User: The target is a bacterial B box-type domain-containing protein.

Target sequence: MIVTDNAGICQVCKKKQSVVLCDGCEMALCEDCRIFDIWSSGCGHGVARAFCPVCFDDIDINPFSGKID

Starting minibinder sequence: HRRLKNLMLYRRAKEILALMRREMEREGRFSPSLVRELERIIEVIISRSSDREARFEAEAFVEHFRKVAKSGSLSRFRRASDALRGFLKNFLGL

This is the structural model for those sequences.
Amino acid sequence: MIVTDNAGICQVCKKKQSVVLCDGCEMALCEDCRIFDIWSSGCGHGVARAFCPVCFDDIDINPFSGKID
Amino acid sequence: HRRLKNLMLYRRAKEILALMRREMEREGRFSPSLVRELERIIEVIISRSSDREARFEAEAFVEHFRKVAKSGSLSRFRRASDALRGFLKNFLGL
Repeated sequence: MIVTDNAGICQVCKKKQSVVLCDGCEMALCEDCRIFDIWSSGCGHGVARAFCPVCFDDIDINPFSGKID
Repeated sequence: HRRLKNLMLYRRAKEILALMRREMEREGRFSPSLVRELERIIEVIISRSSDREARFEAEAFVEHFRKVAKSGSLSRFRRASDALRGFLKNFLGL
């Protein structure tokens, strides 16, 4: 995931300073709007991802979307 | 001292995760006190790094773990717990 402090205001809420870029579309996200997910490769530890709500729910971008089990 | 402290912190974190897993299996939830102790240990671990991106990544693992634990899914809890444990081991160089 791409951590930032110079990408401006969150493009989802338009109220708070962005802290990360979406790993799907690179939209600037504040800590309230970004959604973390952990992508597991099966060979050790996972990789942290940050998404906007749209990309988080898109299985073509986030293959772990909506999986509970 | 530093290597020993890291090993003790890691071993304690593993112990807490095992206790939480047992509580999830028995009750479908876990003790708030275990959560607070785990978070305290992780904060001690990540406070030793001045790397902003590493600290942010650690927070992502903890937040994800917390959300999965609230879901009540044992299979997701096991995966999230394993991922957090693996991250901590790597972060501490163990």

Reply: All the structures and effects discussed here come from computational prediction, and none has been checked by experiment.

User: What does the binder mutation F56K do?

Reply: The mutant is predicted to bind worse. F56, in the binder's third helix, rests against the target's M1, V3, V19 and V20, and with lysine there the complex cannot be placed reliably. A charged side chain is probably a poor substitute for an aromatic ring on this hydrophobic patch.

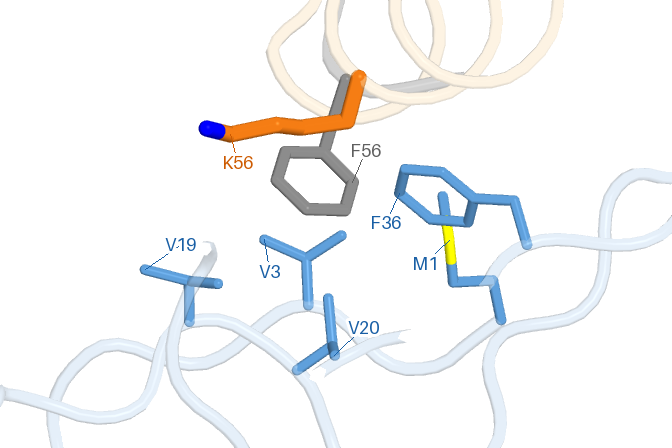
F56K near target M1, V3, V19, V20 and F36, with the old side chain in gray, the new one in orange and target residues in blue. Here and below, any dashes link polar atoms that lie close in one sampled model; some don't hold up in repeat predictions, and the text doesn't count them.

User: What about S73V, in a binder loop?

Reply: Predicted binding is weaker. The serine has no consistent contact with the target, yet the valine mutant has no dependable binding position. The contacts do not explain this, though a branched, nonpolar residue may suit the loop's shape less well.

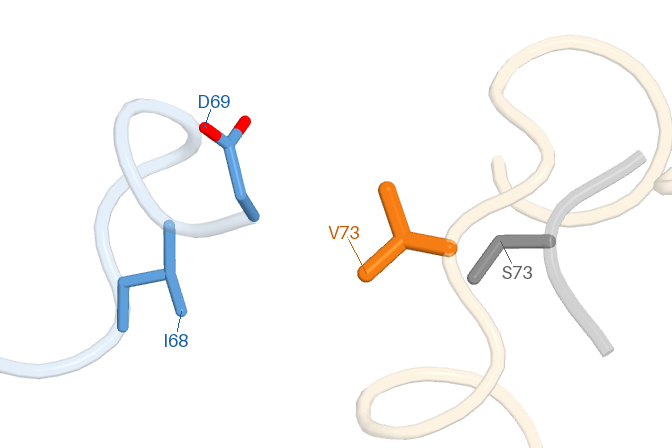
S73V with target I68 and D69.

User: How does K67R in helix 3 fare?

Reply: It is predicted to improve binding greatly. The lysine only grazes target I35, whereas arginine hydrogen-bonds to the backbone of target F36, forms a salt bridge with D37 and lies against the target's own F56. Its broad guanidinium group can donate hydrogen bonds in several directions, which likely lets it engage backbone and acid together.

Elsewhere, binder E63 gains a hydrogen bond to the target's F36 backbone and binder H64 gains one to D37, while binder R76 lets go of target K67 and I68. This mutant becomes the parent sequence.

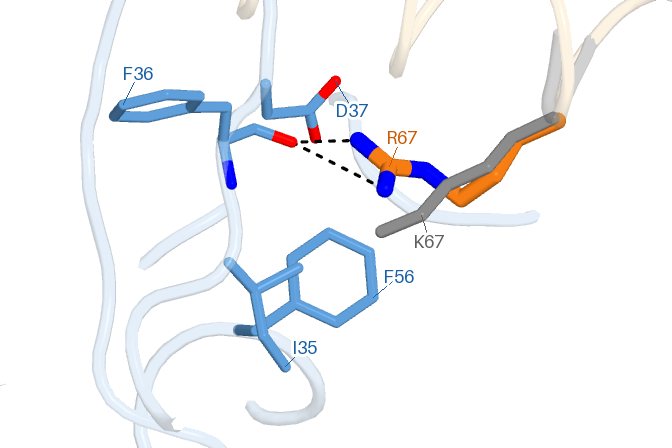
K67R with target I35, F36, D37 and F56, the old binder overlaid on the new pose.

User: And R79L, in helix 4?

Reply: Predicted binding is essentially unchanged. Leucine touches target G42 just as arginine does, and binder R76 regains contact with target I68. The charge at position 79 seems to matter little in this setting. The parent sequence keeps R79.

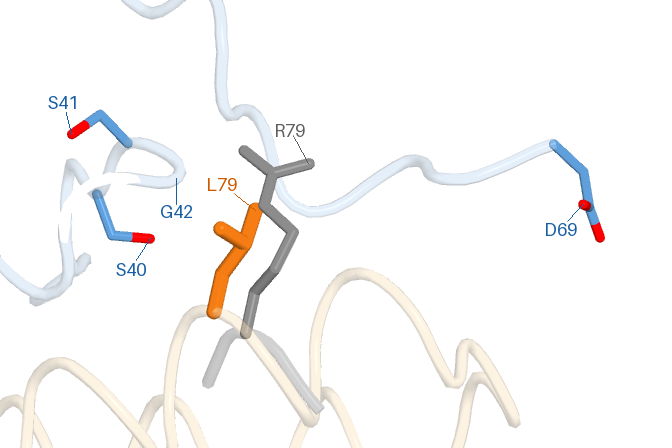
R79L with target S40, S41, G42 and D69.

User: What happens with H64I, in helix 3?

Reply: This mutant is predicted to bind much worse. The histidine hydrogen-bonds to target D37 and leans on I38. Isoleucine touches F36, D37 and I38 but cannot make that bond.

The surrounding interface also shifts. Binder F61, R79 and A83 gain contacts with target A48, F64 and I38, respectively. However, binder E59 leaves target F36, E63 loses its backbone hydrogen bond, and R67 separates from target F56. The new packing apparently does not make up for these losses.

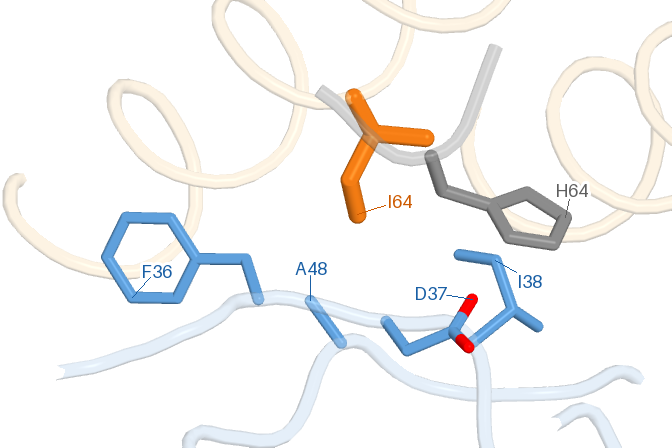
H64I with target F36, D37, I38 and A48.

User: What is the effect of E53H, earlier in that helix?

Reply: It is predicted to stabilize the complex. The glutamate simply sits against target V3. Histidine keeps that contact and adds a hydrogen bond to the backbone of target M1, while binder R79 picks up target S40. A compact ring that can both pack and hydrogen-bond seems to suit the target's N-terminus. E53H joins K67R in the parent sequence.

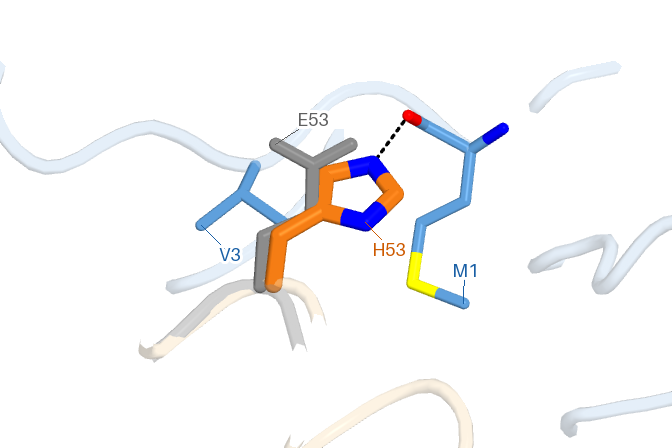
E53H with target M1 and V3.

User: What if R52L, E57F, A60L and G86N are made together?

Reply: Predicted binding is far weaker, and no reliable arrangement of the complex emerges. In the parent sequence, R52 touches target V3 and hydrogen-bonds to the T4 backbone, E57 meets A48, A60 meets F36, and G86 in helix 4 just brushes G44. Leucine cannot make the bond to T4, and larger residues at the other positions may crowd the interface, but no single mutation can be blamed.

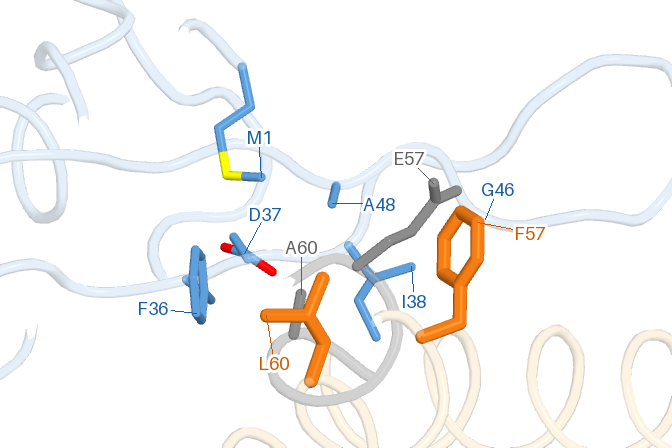
A60L and E57F with target M1, F36, D37, I38, G46 and A48.

User: How does H64M compare with the parent sequence?

Reply: It is predicted to impair binding. Methionine preserves the contact with target I38 but gives up the hydrogen bond to D37, which plausibly accounts for the decline. The penalty is smaller than with isoleucine, perhaps because a flexible side chain disturbs its neighbors less.

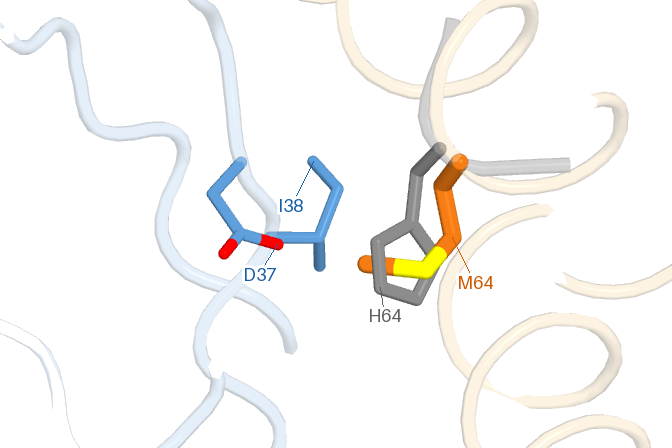
H64M with target D37 and I38.

User: What does R67Y do?

Reply: The mutant is predicted to bind far worse, with no trustworthy bound position. Tyrosine has no positive charge to pair with target D37, and its rigid ring is unlikely to reproduce arginine's reach to the target's F36 backbone and F56. Since lysine is also inferior here, both charge and shape appear to matter.

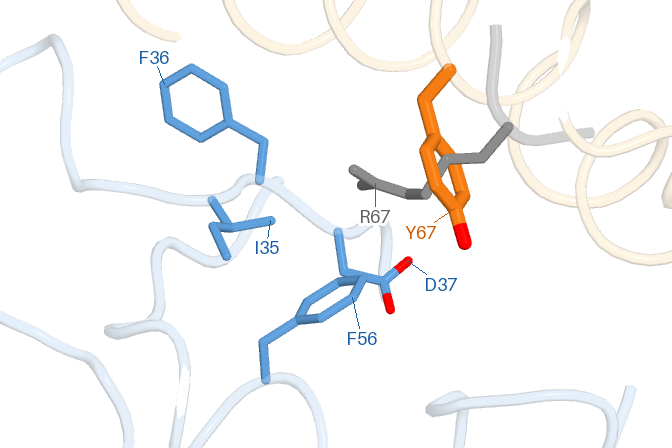
R67Y with target I35, F36, D37 and F56.

User: And the charge reversal E59K, in helix 3?

Reply: It is predicted to destabilize the complex considerably. The glutamate forms a salt bridge with target R34 and rests on F36. Lysine still touches F36 but pairs with target E31 instead. Meanwhile, binder E57 loses target A48, E63 loses its hydrogen bond to the F36 backbone, and R79 loses S40. Salt bridges are evidently not interchangeable: the one to R34 may help hold the helix where these other contacts can form.

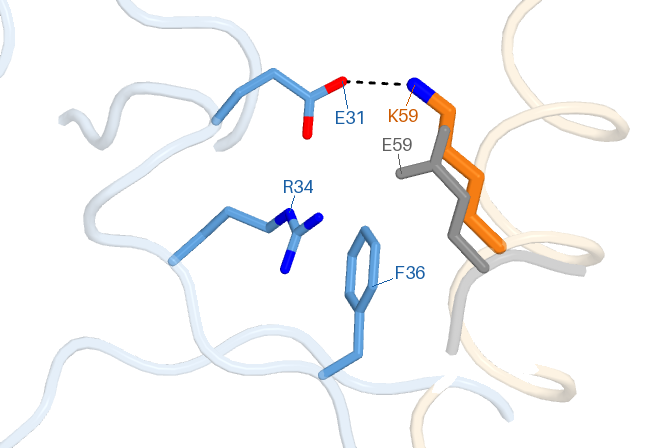
E59K with target E31, R34 and F36.

User: What about H53W?

Reply: Predicted binding is weaker. Tryptophan makes the same hydrogen bond to the target's M1 backbone and the same contact with V3, so the local contacts do not explain the difference. Binder E57 and R79 do lose target A48 and S40, suggesting that the bulkier ring nudges the binder out of position.

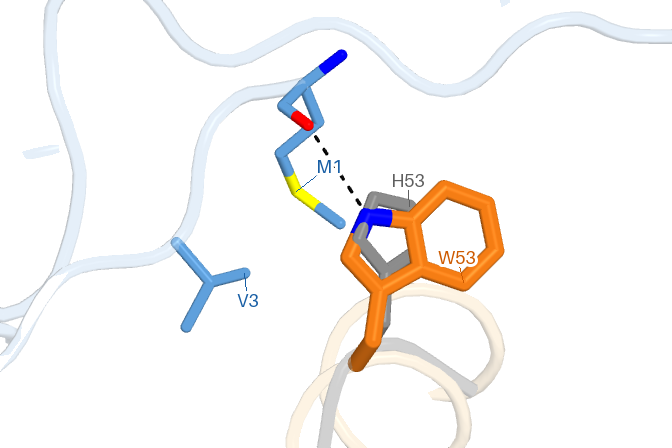
H53W with target M1 and V3.

User: How does F61T, also in helix 3, turn out?

Reply: It is predicted to impair binding severely. The phenylalanine lies against target I38, and with threonine the binder finds no convincing position on the target. A short, polar side chain probably cannot cover that isoleucine as a ring does, and threonine is also less favorable in a helix.

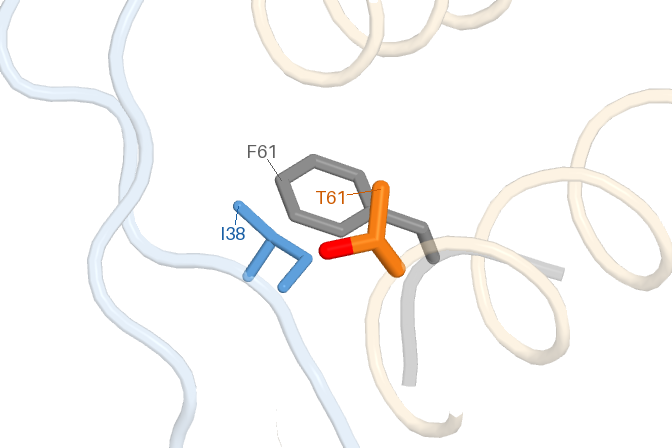
F61T with target I38.

User: What happens with A83G, in helix 4?

Reply: The mutant is predicted to bind worse. Alanine lightly touches target S40, G44, H45 and G46. Glycine retains only a faint contact with G46, and binder R79 loses target G42. Removing the methyl group may both leave a gap against this target loop and loosen the binder's helix.

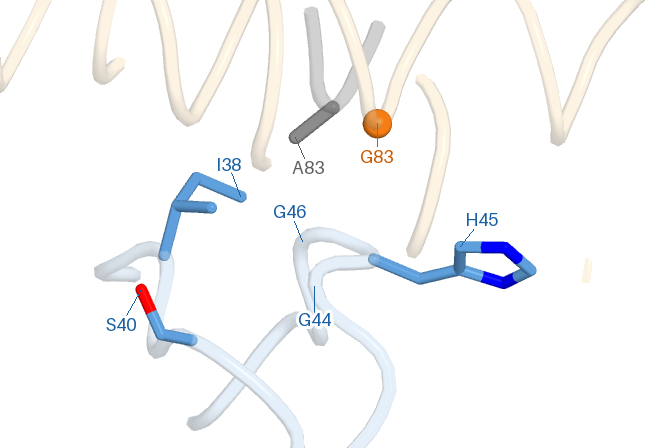
A83G with target I38, S40, G44, H45 and G46.

User: And R52E, in helix 3?

Reply: It is predicted to destabilize the complex. Glutamate still touches target V3 but cannot donate arginine's hydrogen bond to the T4 backbone, and binder R79 loses target S40. The mutation also puts a negative charge near target D5, which forms a salt bridge with R52 in the starting design, so repulsion may contribute.

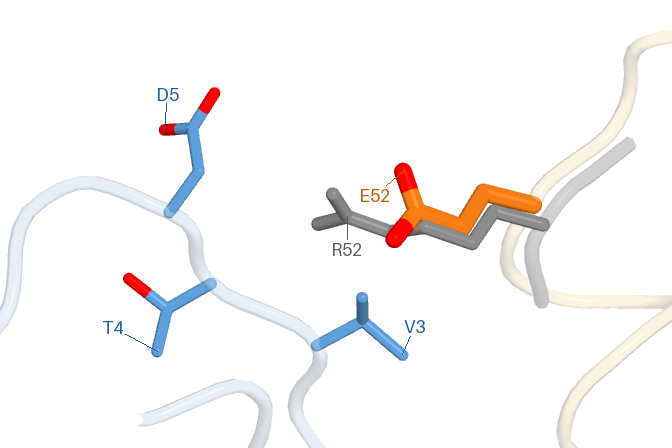
R52E with target V3, T4 and D5.

User: What comes of combining E57H, E59W, A60L and R76Y?

Reply: Predicted binding is much weaker, and the binder's placement becomes uncertain. In the parent sequence, E57 touches target A48, E59 pairs with R34, both E59 and A60 contact F36, and R76 only skims G66, I68 and D69. Losing the acid at 59 is a plausible cause, given E59K. A60L also appears in the earlier unfavorable combination, but it is never tried alone, so its role is unresolved.

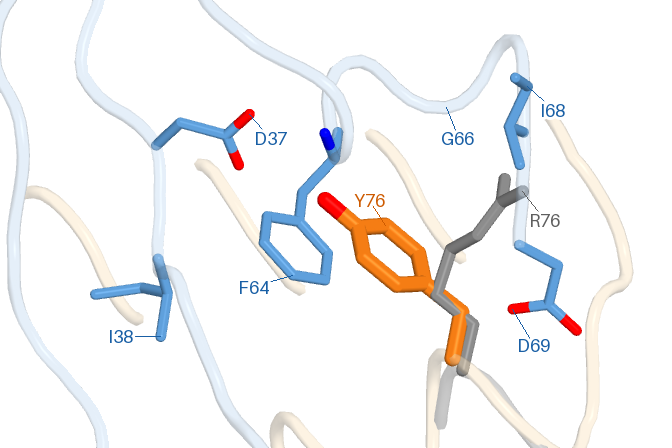
R76Y with target D37, I38, F64, G66, I68 and D69, the mutant overlaid on the parent's pose.

User: What about R2H, F61Y, H64V and L74R together?

Reply: This mutant is predicted to bind better, and it becomes the parent sequence. Tyrosine at 61 keeps an aromatic ring against target I38. Valine at 64 gives up the hydrogen bond to D37 but nestles against D37 and I38, and binder A60 now reaches I38 too. Positions 2, in helix 1, and 74, in helix 4, have no lasting target contact before or after.

The hydrogen bond from H64 is therefore dispensable in this combination. Valine may fit where the larger isoleucine and methionine do not, or the other mutations may offset a cost. None can be credited individually.

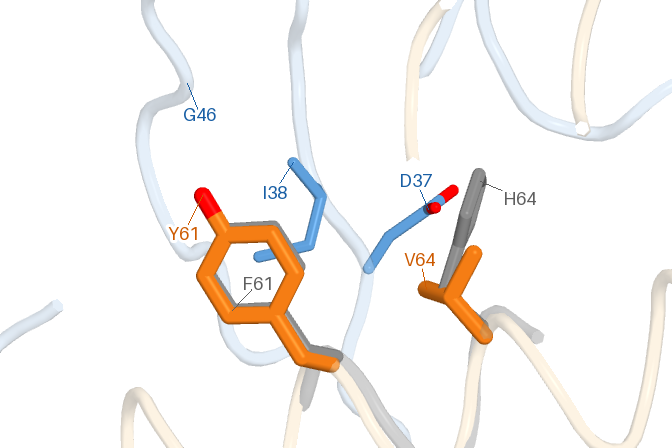
H64V and F61Y with target D37, I38 and G46.

User: Which design is best overall?

Reply: It is that mutant, which carries R2H, E53H, F61Y, H64V, K67R and L74R. It is predicted to bind far better than the starting design, and its interface is modelled with confidence.

Final sequence: HHRLKNLMLYRRAKEILALMRREMEREGRFSPSLVRELERIIEVIISRSSDRHARFEAEAYVEVFRRVAKSGSRSRFRRASDALRGFLKNFLGL

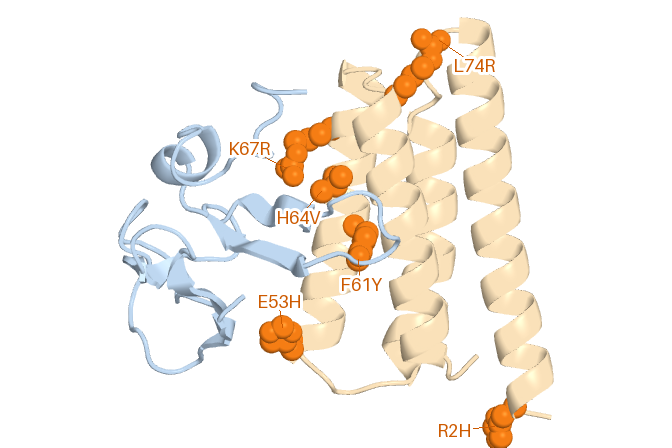
The final complex, with the target in pale blue, the binder in pale orange and side chains that differ from the start as orange spheres.

User: What does this target want from a binder?

Reply: The predictions favor an interface carried mainly by binder helix 3. At one end, F56 covers the target's hydrophobic M1, V3, V19 and V20, histidine at 53 bonds to the M1 backbone, and arginine at 52 pairs with D5. Further along, the acids E59 and E63 face target R34, A60 sits against F36 and I38, and an aromatic residue at 61 covers I38. Position 64 works as histidine, or as valine alongside the accompanying mutations. Arginine at 67, engaging target D37 and the F36 backbone, gives the largest predicted gain.

Helix 4 and the preceding loop add support. In the final design, binder S73, S75 and R79 interact with target D69, and R76 pairs with D37, although position 79 tolerates leucine in an earlier parent sequence.

The predictions argue against reversing the charge at 52 or 59, putting lysine at 56 or threonine at 61, and replacing R67 with tyrosine. They also disfavor tryptophan at 53, isoleucine or methionine at 64, valine at 73, glycine at 83, and adding several bulky residues to helix 3 at once.